# Mutating a nanobody against a gastropod CS domain-containing protein

The target is a CS domain-containing protein from Gastropoda: MADFEVPVVTSEDIDLTTARVALVVTGLQITKGIFKKAKPKNGTVDVVFGERSFEVTAEIKGKNGVPKIYKQTIKKLPGLIDKDACTVDYKKDQVILTLKKEEEGSWAVQLSQSGLEQSDD

The starting nanobody, numbered sequentially along its chain: QVQLVESGGGLVQPGGSLRLSCVASGFTSGNYSWNWFRQAPGKEREFVAGVFALSGEAYYADSVKGRFTVSRDDAKNTVYLQMNSLKPEDTGVYYCKRIDIRTKETLWGQGTQVTVSS

The two are predicted to dock like this:
């Protein structure tokens, strides 16, 4: 029985200043307020942004009370990001990162060819 | 070197209670996820209850909700499993597990026997 699962990651280059990353966290449930963004309902998600990296850790309640732990680390993004301007949003079964690029530029070719390079850390 | 040592198991009649302890020996610091598992003869080890590292929230397998309570005493480096309204199907060896969610290090205890029988 593996203690950690690695989320499937998809990415999209939105424009010259912004990229989006979706991490599949199967079993993540969310709540919404009238004027507030969705939040995790059945667990906690911790996201740390670096200058060219991010790390996501999630602990959630799975079916029948069985816990799931997800961990994904991306050590080398296509470019630098403004770690203080990046944001996190939540959908059912997903964690969505909005990455603010430090310098304008396209990541489209790199992302379409090889996606995001992952680290087992 | 850190070891996890369970205690508090024994023989109890149906409807009775037991309190299990899991003590981490040696110095420990960090943010840990704690789990209790159990294993009946001829069966696979199954999750019972735990405490999340990030939130500190306790969570339970459906089969024990309302009957079992997990708790911590940080001063004693101890995690407890209070088991009430015990049933014969709760019989098994109970194991404590500690997971360091940053390093992925996992420790298991040796187990303590719980037998629920009339």
């Amino acid at each position: 029985m593996a203690d950690f699962e690695v989320p499937v990651v998809t990415s999209e280059d939105i424009d010259l200043t912004t990229a989006r990353v979706a991490l599949v966290v199967t079993g993540l449930q969310i709540t919404k307020g009238i004027f507030k963004k969705a939040k995790p309902k059945n667990g906690t998600v911790d996201v740390v942004f670096g200058e060219r990296s991010f790390e996501v850790t999630a602990e959630i309640k799975g079916k029948n009370g069985v816990p799931k732990i997800y961990k994904q680390t991306i050590k080398k993004l296509p470019g630098l990001i403004d770690k203080d301007a990046c944001t996190v949003d939540y959908k059912k079964d997903q964690v969505i990162l909005t990455l603010k690029k430090e310098e304008e530029g396209s990541w489209a070719v790199q992302l379409s060819q090889s996606g995001l390079e992952q680290s087992d850390d | 070197q850190v070891q996890l040592v369970e205690s508090g198991g024994g023989l109890v009649q149906p409807g009775g209670s037991l309190r299990l302890s899991c003590v981490a020996s040696g110095f420990t610091s960090g943010n840990y996820s704690w789990n209790w598992f159990r294993q009946a003869p001829g069966k696979e080890r199954e999750f019972v209850a735990g405490v999340f590292a990030l939130s500190g929230e306790a969570y339970y397998a459906d089969s024990v909700k309302g009957r079992f309570t997990v708790s911590r005493d940080d001063a004693k480096n101890t995690v407890y499993l209070q088991m009430n309204s015990l049933k014969p199907e709760d019989t098994g060896v109970y194991y404590c597990k500690r997971i360091d969610i940053r390093t992925k290090e996992t420790l298991w205890g040796q187990g303590t026997q719980v037998t629920v029988s009339s």

All structures and outcomes here are computed predictions, untested by experiment.

## Trial 1: Glu57Asp, Ile101Leu, Lys104Gln

The starting nanobody is the first template. Its CDR2 Glu57 has no steady contact. In CDR3, Ile101 makes a backbone hydrogen bond to target Lys71, and Lys104 rests against target Phe4 and Lys71.

Grafting these mutations onto the template leaves its predicted grip about unchanged, so none is kept. Leu101 adds packing on target Thr57, Glu59 and Ile69, but Gln104 loses Lys71 and framework Asp62 releases target Asn64. Gains and losses may cancel.

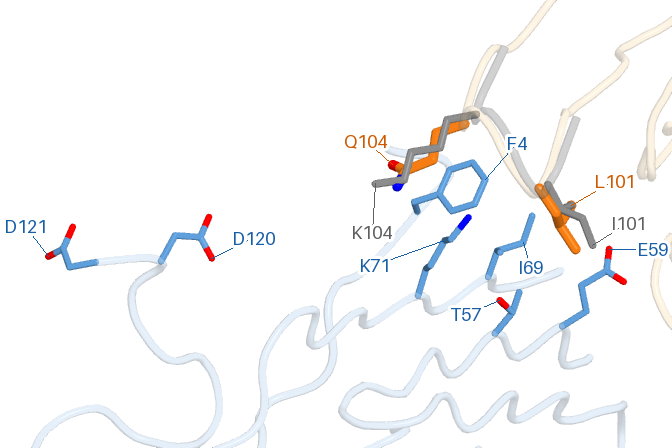
Ile101Leu and Lys104Gln near target Phe4, Ile69 and Lys71, with old side chains gray, new ones orange and target residues blue. The close-ups each come from a single predicted structure, whose polar contacts are dashed; only those that persist from model to model count as bonds in the text.

## Trial 2: Phe52Ile, Leu54Met, Tyr59Phe

In CDR2, Phe52 covers target Glu59, Ile60, Lys61 and Pro67. Leu54 lies across target strand residues Thr44, Asp46, Thr57 and Glu59, and Tyr59 meets target Pro67.

With these installed, the binder is predicted to be far inferior, with no reliable placement. Short, branched isoleucine may cover Phe52's patch poorly.

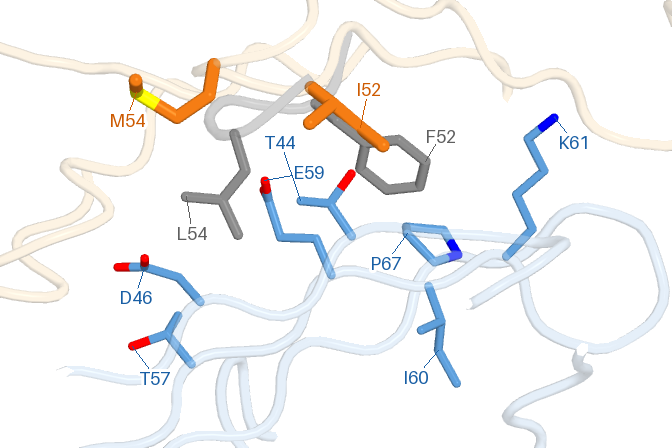
Phe52Ile and Leu54Met, overlaid on the template's pose, near target Thr44, Glu59 and Lys61.

## Trial 3: Asp100Asn, Ile101Leu, Lys104Glu

In CDR3, Asp100 grazes target Phe4, Ile101 holds target Lys71 through its backbone, and Lys104 touches both.

Predicted binding is enhanced, and this becomes the template. Leu101 packs on target Phe4, Thr57, Glu59 and Ile69, while Glu104 forms a salt bridge with Lys71. Since Leu101 also appeared in the neutral first trial, turning like charges into an opposite pair is a plausible explanation, though Asn100 may contribute.

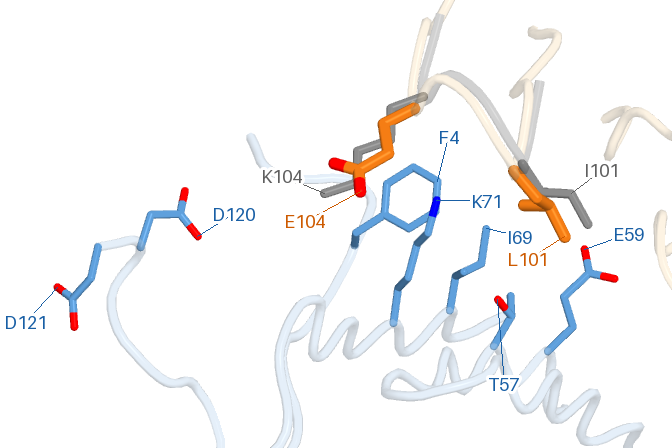
Ile101Leu and Lys104Glu near target Phe4, Ile69 and Lys71.

## Trial 4: Ser33Pro, Phe52Trp, Leu54Phe

CDR1 Ser33 hydrogen-bonds to target Glu59, which Phe52 and Leu54 also press against.

Grafting these in greatly loosens the predicted grip, and no dependable pose emerges. Proline lacks serine's hydroxyl, and the larger aromatics may crowd the target's strands.

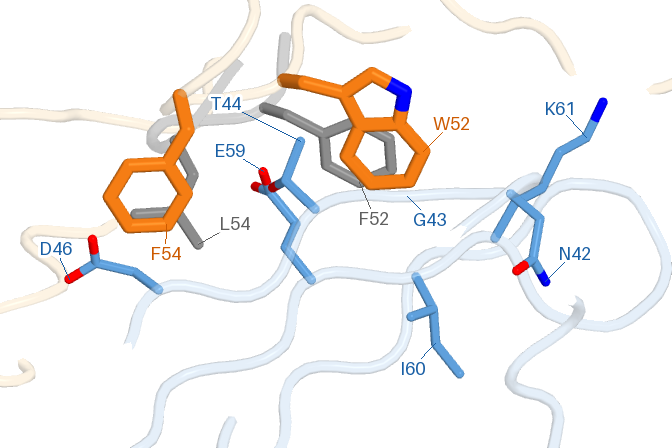
Leu54Phe and Phe52Trp near target Thr44, Glu59 and Lys61.

## Trial 5: Phe52Ile, Leu54His, Leu101His

Phe52, Leu54 and Leu101 all pack around target Glu59, and both leucines reach target Thr57.

With these installed, the binder is expected to be much weaker, and its position is uncertain. Rigid, polar histidines may be poor substitutes for leucine packing, although Ile52 is again a suspect.

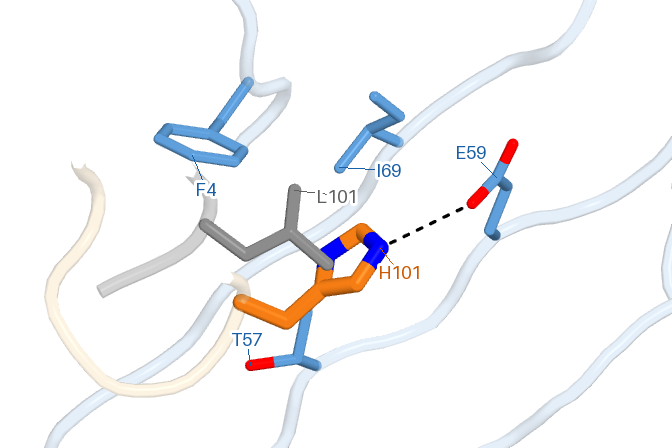
Leu101His near target Phe4, Thr57, Glu59 and Ile69.

## Trial 6: Ile99Pro, Asn100Ile, Glu104Arg

CDR3 Ile99 sits against target Asp3, Phe4 and Ile69. Asn100 skims Phe4, and Glu104 pairs with target Lys71.

Predicted binding is sharply diminished, without a trustworthy pose. Arginine would restore positive charge beside Lys71, and proline may distort the loop.

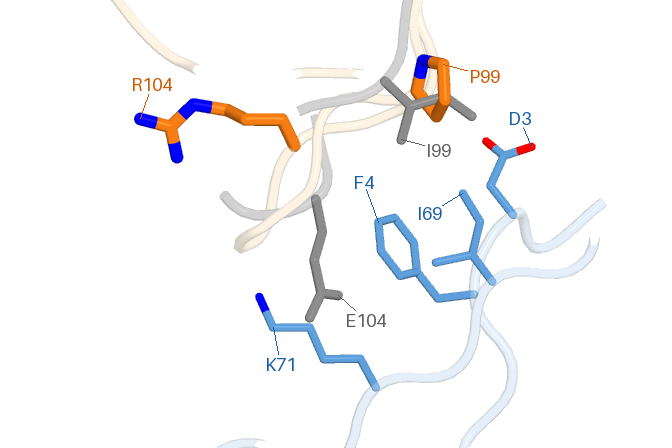
Ile99Pro and Glu104Arg, overlaid on the template's pose, near target Asp3, Phe4 and Lys71.

## Trial 7: Asn35Gly, Asn100Gln, Leu101Gln

CDR1 Asn35 brushes target Pro67, and Asn100 brushes target Phe4. Leu101 packs more broadly, including on target Phe4 and Ile69.

Grafting these onto the template weakens its modelled grip severely, leaving the complex ill defined. Polar glutamine probably suits Leu101's partly hydrophobic surroundings poorly, and glycine may destabilize the nanobody.

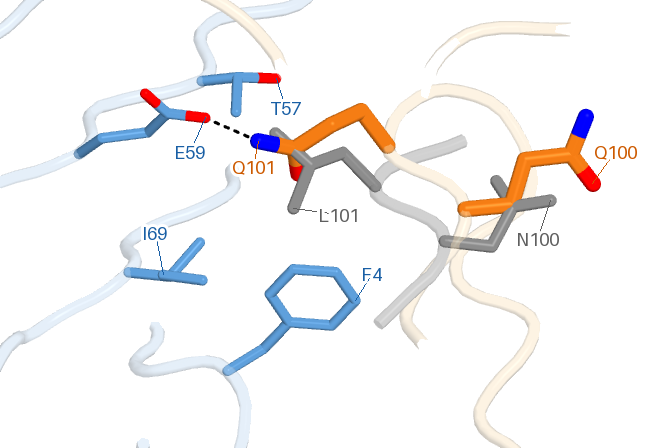
Leu101Gln and Asn100Gln near target Phe4, Thr57 and Ile69.

## Trial 8: Ser33Gly, Leu101Met, Glu104Asp

Ser33 hydrogen-bonds to target Glu59, Leu101 spans target Phe4, Thr57, Glu59 and Ile69, and Glu104 both packs and pairs with target Lys71.

With these installed, the binder is predicted to be far inferior. Gly33 loses the hydrogen bond, Met101 drops Phe4 and Thr57, and the shorter Asp104 keeps the salt bridge but no longer packs on Lys71. Preserving the charge pair alone is apparently insufficient.

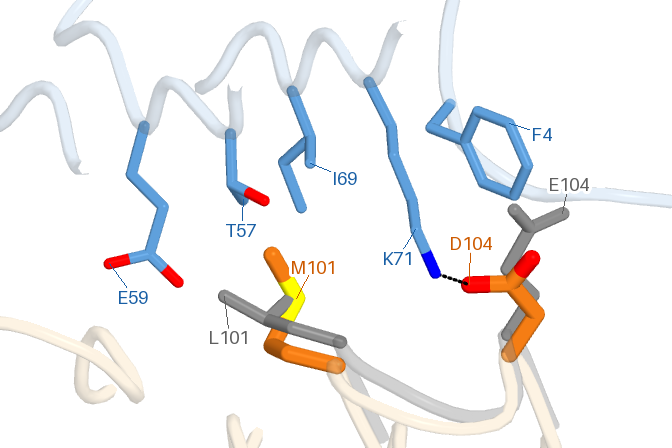
Leu101Met and Glu104Asp near target Phe4, Thr57 and Lys71.

## Trial 9: Phe52His, Arg102Glu, Thr106Tyr

Phe52 lies over target Glu59 through Lys61. In CDR3, Arg102 bonds to target Lys71 through its backbone, and Thr106 hydrogen-bonds to target Asp3.

Computed binding falls steeply, and no placement is convincing. Histidine offers less nonpolar surface, and tyrosine may be too long to reproduce threonine's bond.

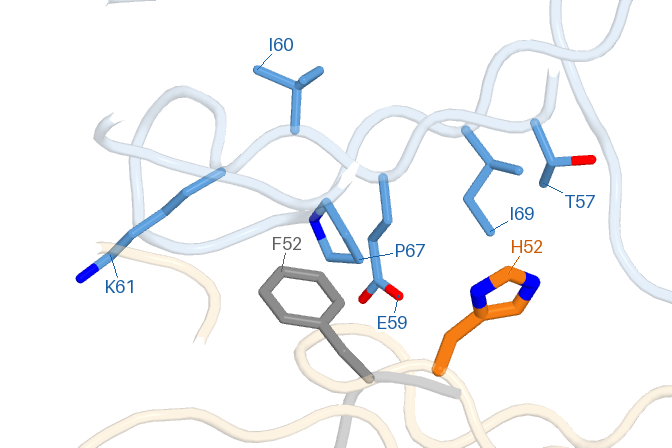
Phe52His near target Glu59, Ile60 and Lys61.

## Trial 10: Phe52Asn, Ile99His, Leu101Tyr

Phe52 packs on target Glu59 through Lys61, while Ile99 and Leu101 share target Phe4 and Ile69.

Grafting these in loosens the predicted grip drastically, with no settled pose. Each mutation adds a polar group at a packing position, which probably spoils the fit.

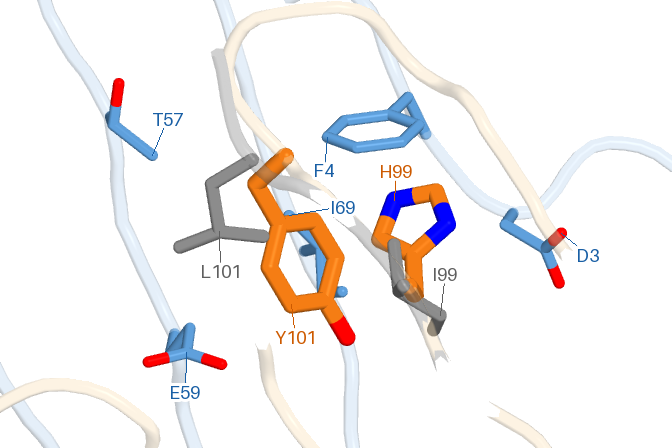
Leu101Tyr and Ile99His, overlaid on the template's pose, near target Phe4 and Ile69.

## Trial 11: Phe52Ser, Lys97Leu, Ile99Asn

Phe52 covers target Glu59 through Lys61, CDR3 Lys97 forms a salt bridge with target Asp3, and Ile99 touches target Asp3, Phe4 and Ile69.

With these installed, the binder is expected to be much poorer and cannot be placed reliably. Losing a charge pair together with hydrophobic bulk is the likely reason.

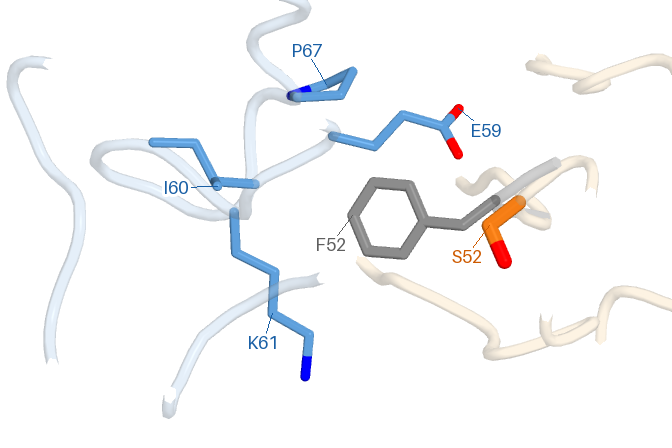
Phe52Ser, overlaid on the template's pose, near target Glu59, Lys61 and Pro67.

## Trial 12: Ser33Gln, Phe52Met, Arg102Asn

Ser33 and Phe52 both contact target Glu59, by hydrogen bonding and packing respectively. Arg102 holds target Lys71 through its backbone.

Predicted binding is enhanced, making this the template. Gln33 keeps the hydrogen bond and also reaches target Ile69. Met52 packs on target Glu59, Lys61 and Pro67, suggesting that a flexible nonpolar chain can replace the ring. Asn102 retains the backbone bond while removing positive charge near Lys71. Their separate contributions are unknown.

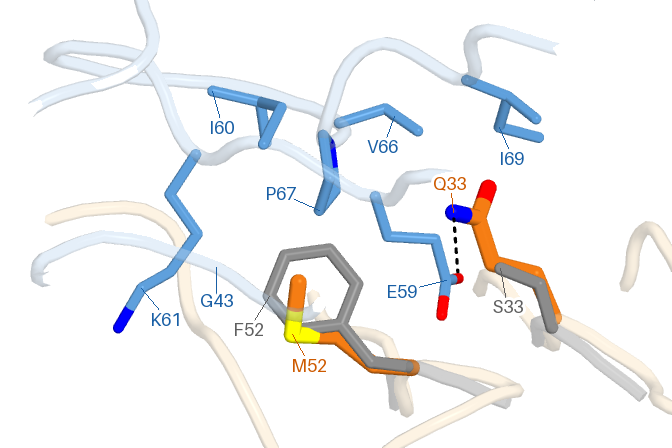
Phe52Met and Ser33Gln near target Glu59, Lys61, Pro67 and Ile69.

## Trial 13: Met52Phe, Ala53Lys, Glu57Tyr

In CDR2, Met52 packs on target Glu59, Lys61 and Pro67, and Ala53 makes a backbone hydrogen bond to Glu59. The binder's Glu57 now forms a salt bridge with Lys61.

Grafting these in greatly slackens the predicted grip and leaves the pose uncertain. Earlier templates tolerated Phe52, so suspicion falls on the bulky Lys53 and the removal of Glu57's charge.

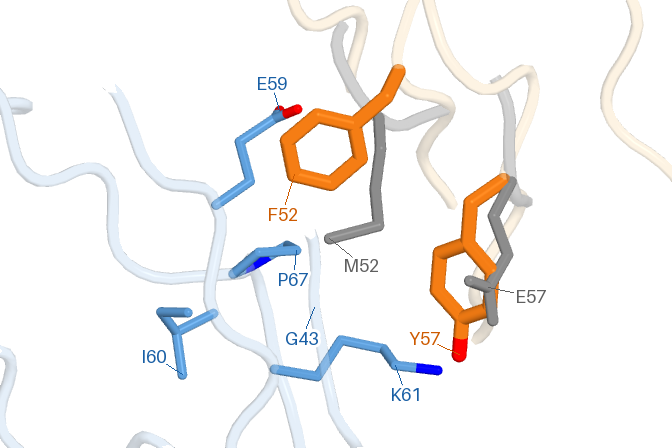
Met52Phe and Glu57Tyr, overlaid on the template's pose, near target Glu59, Lys61 and Pro67.

## Trial 14: Asn35Gln, Asn100Leu, Glu104Leu

Asn35 now packs on target Val66, Asn100 grazes target Phe4, and Glu104 engages target Phe4 and Lys71.

With these installed, the binder is predicted to be far inferior. Gln35 only skims Val66, Leu100 finds no steady partner, and Leu104 keeps Phe4 but loses Lys71. Added hydrophobicity apparently cannot compensate for the lost salt bridge and packing.

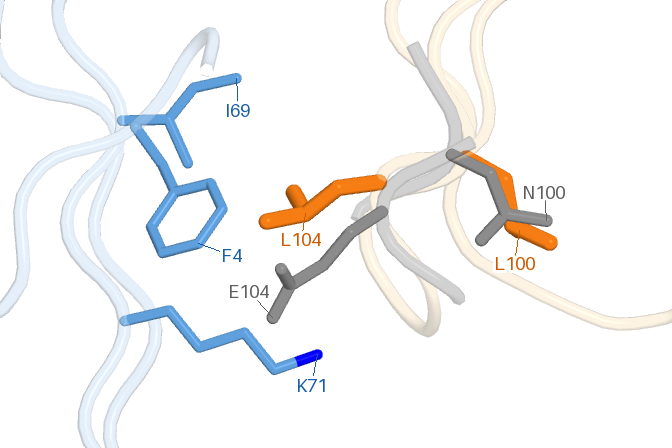
Glu104Leu and Asn100Leu near target Phe4, Ile69 and Lys71.

## Trial 15: Glu57Lys, Tyr59Phe, Asn100Arg

Glu57 pairs with target Lys61, Tyr59 rests on target Pro67, and Asn100 lightly touches target Phe4.

Predicted binding is diminished. Phe59 and Arg100 keep their predecessors' contacts, but Lys57 loses the salt bridge, and the binder's Lys65 now sits near target Lys61. Unfavorable charge is the likeliest cause.

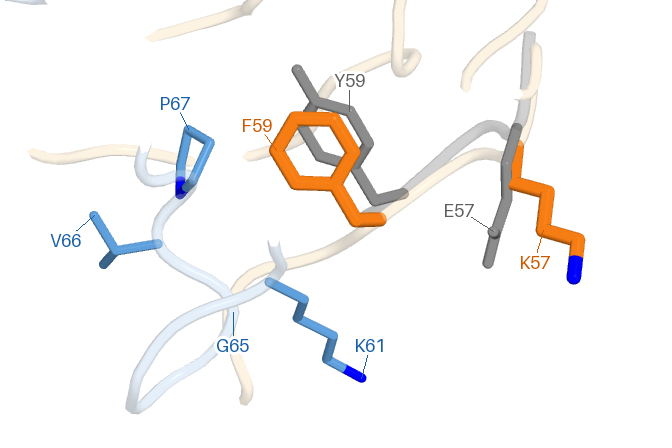
Tyr59Phe and Glu57Lys near target Lys61, Val66 and Pro67.

## Trial 16: Asn31Arg, Leu54Met, Ala58Pro

CDR1 Asn31 and CDR2 Ala58 have no steady contacts. Leu54 spans target Thr44, Asp46 and Thr57 through Glu59.

Grafting these onto the template improves its predicted grip, and they are kept. Arg31 forms a salt bridge with target Asp46 and both hydrogen-bonds to and packs on Thr57. Met54 gives up Asp46 but retains its other contacts, while Pro58 has no steady partner. Arginine's reach to the acid plausibly drives the gain, though no trial isolates it.

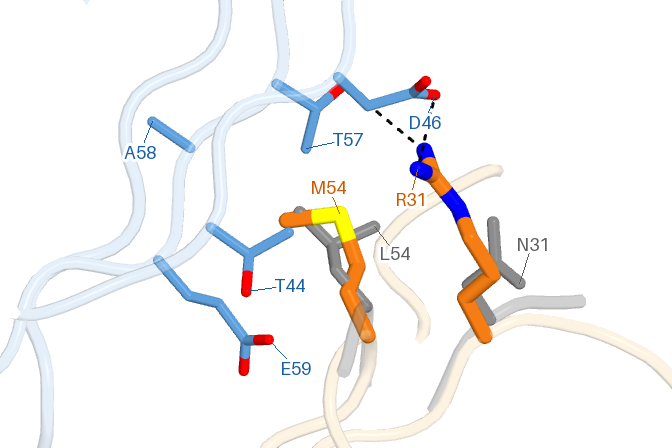
Leu54Met and Asn31Arg near target Thr44, Asp46 and Thr57.

## The resulting design

The best design combines the mutations of trials 3, 12 and 16. It has a confidently modelled interface and is predicted to bind far better than the starting nanobody.

Its sequence is: QVQLVESGGGLVQPGGSLRLSCVASGFTSGRYQWNWFRQAPGKEREFVAGVMAMSGEPYYADSVKGRFTVSRDDAKNTVYLQMNSLKPEDTGVYYCKRINLNTEETLWGQGTQVTVSS

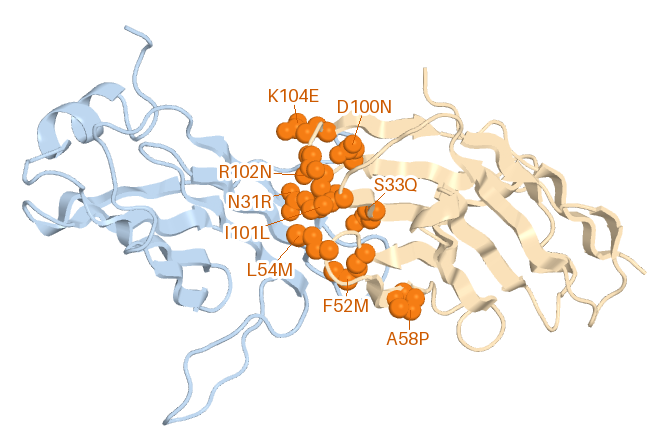
The final complex, with the target pale blue, the binder pale orange and side chains that differ from the start as orange spheres.

## What this target wants

Because mutations came in groups, preferences at single positions are inferences. The predictions favor complementary charges: binder Arg31 for target Asp46, Lys97 for Asp3, Glu57 for Lys61 and Glu104 for Lys71.

Between these, they favor nonpolar packing: methionine or phenylalanine at binder position 52 and methionine or leucine at 54 around target Glu59, with Ile99 and Leu101 against target Ile69. Binder position 33 suits a hydrogen-bond donor for Glu59, and Thr106 supplies one for Asp3. The backbones of binder residues 53 and 54 hold target Glu59, and those of 101 and 102 hold Lys71. Binder Asn35, Phe37, Phe47 and Tyr59 cover the target loop from Gly65 to Pro67.

The predictions disfavor positive charge facing the target's lysines, polar replacements at the packing positions, larger aromatics in CDR2, and proline at binder positions 33 or 99.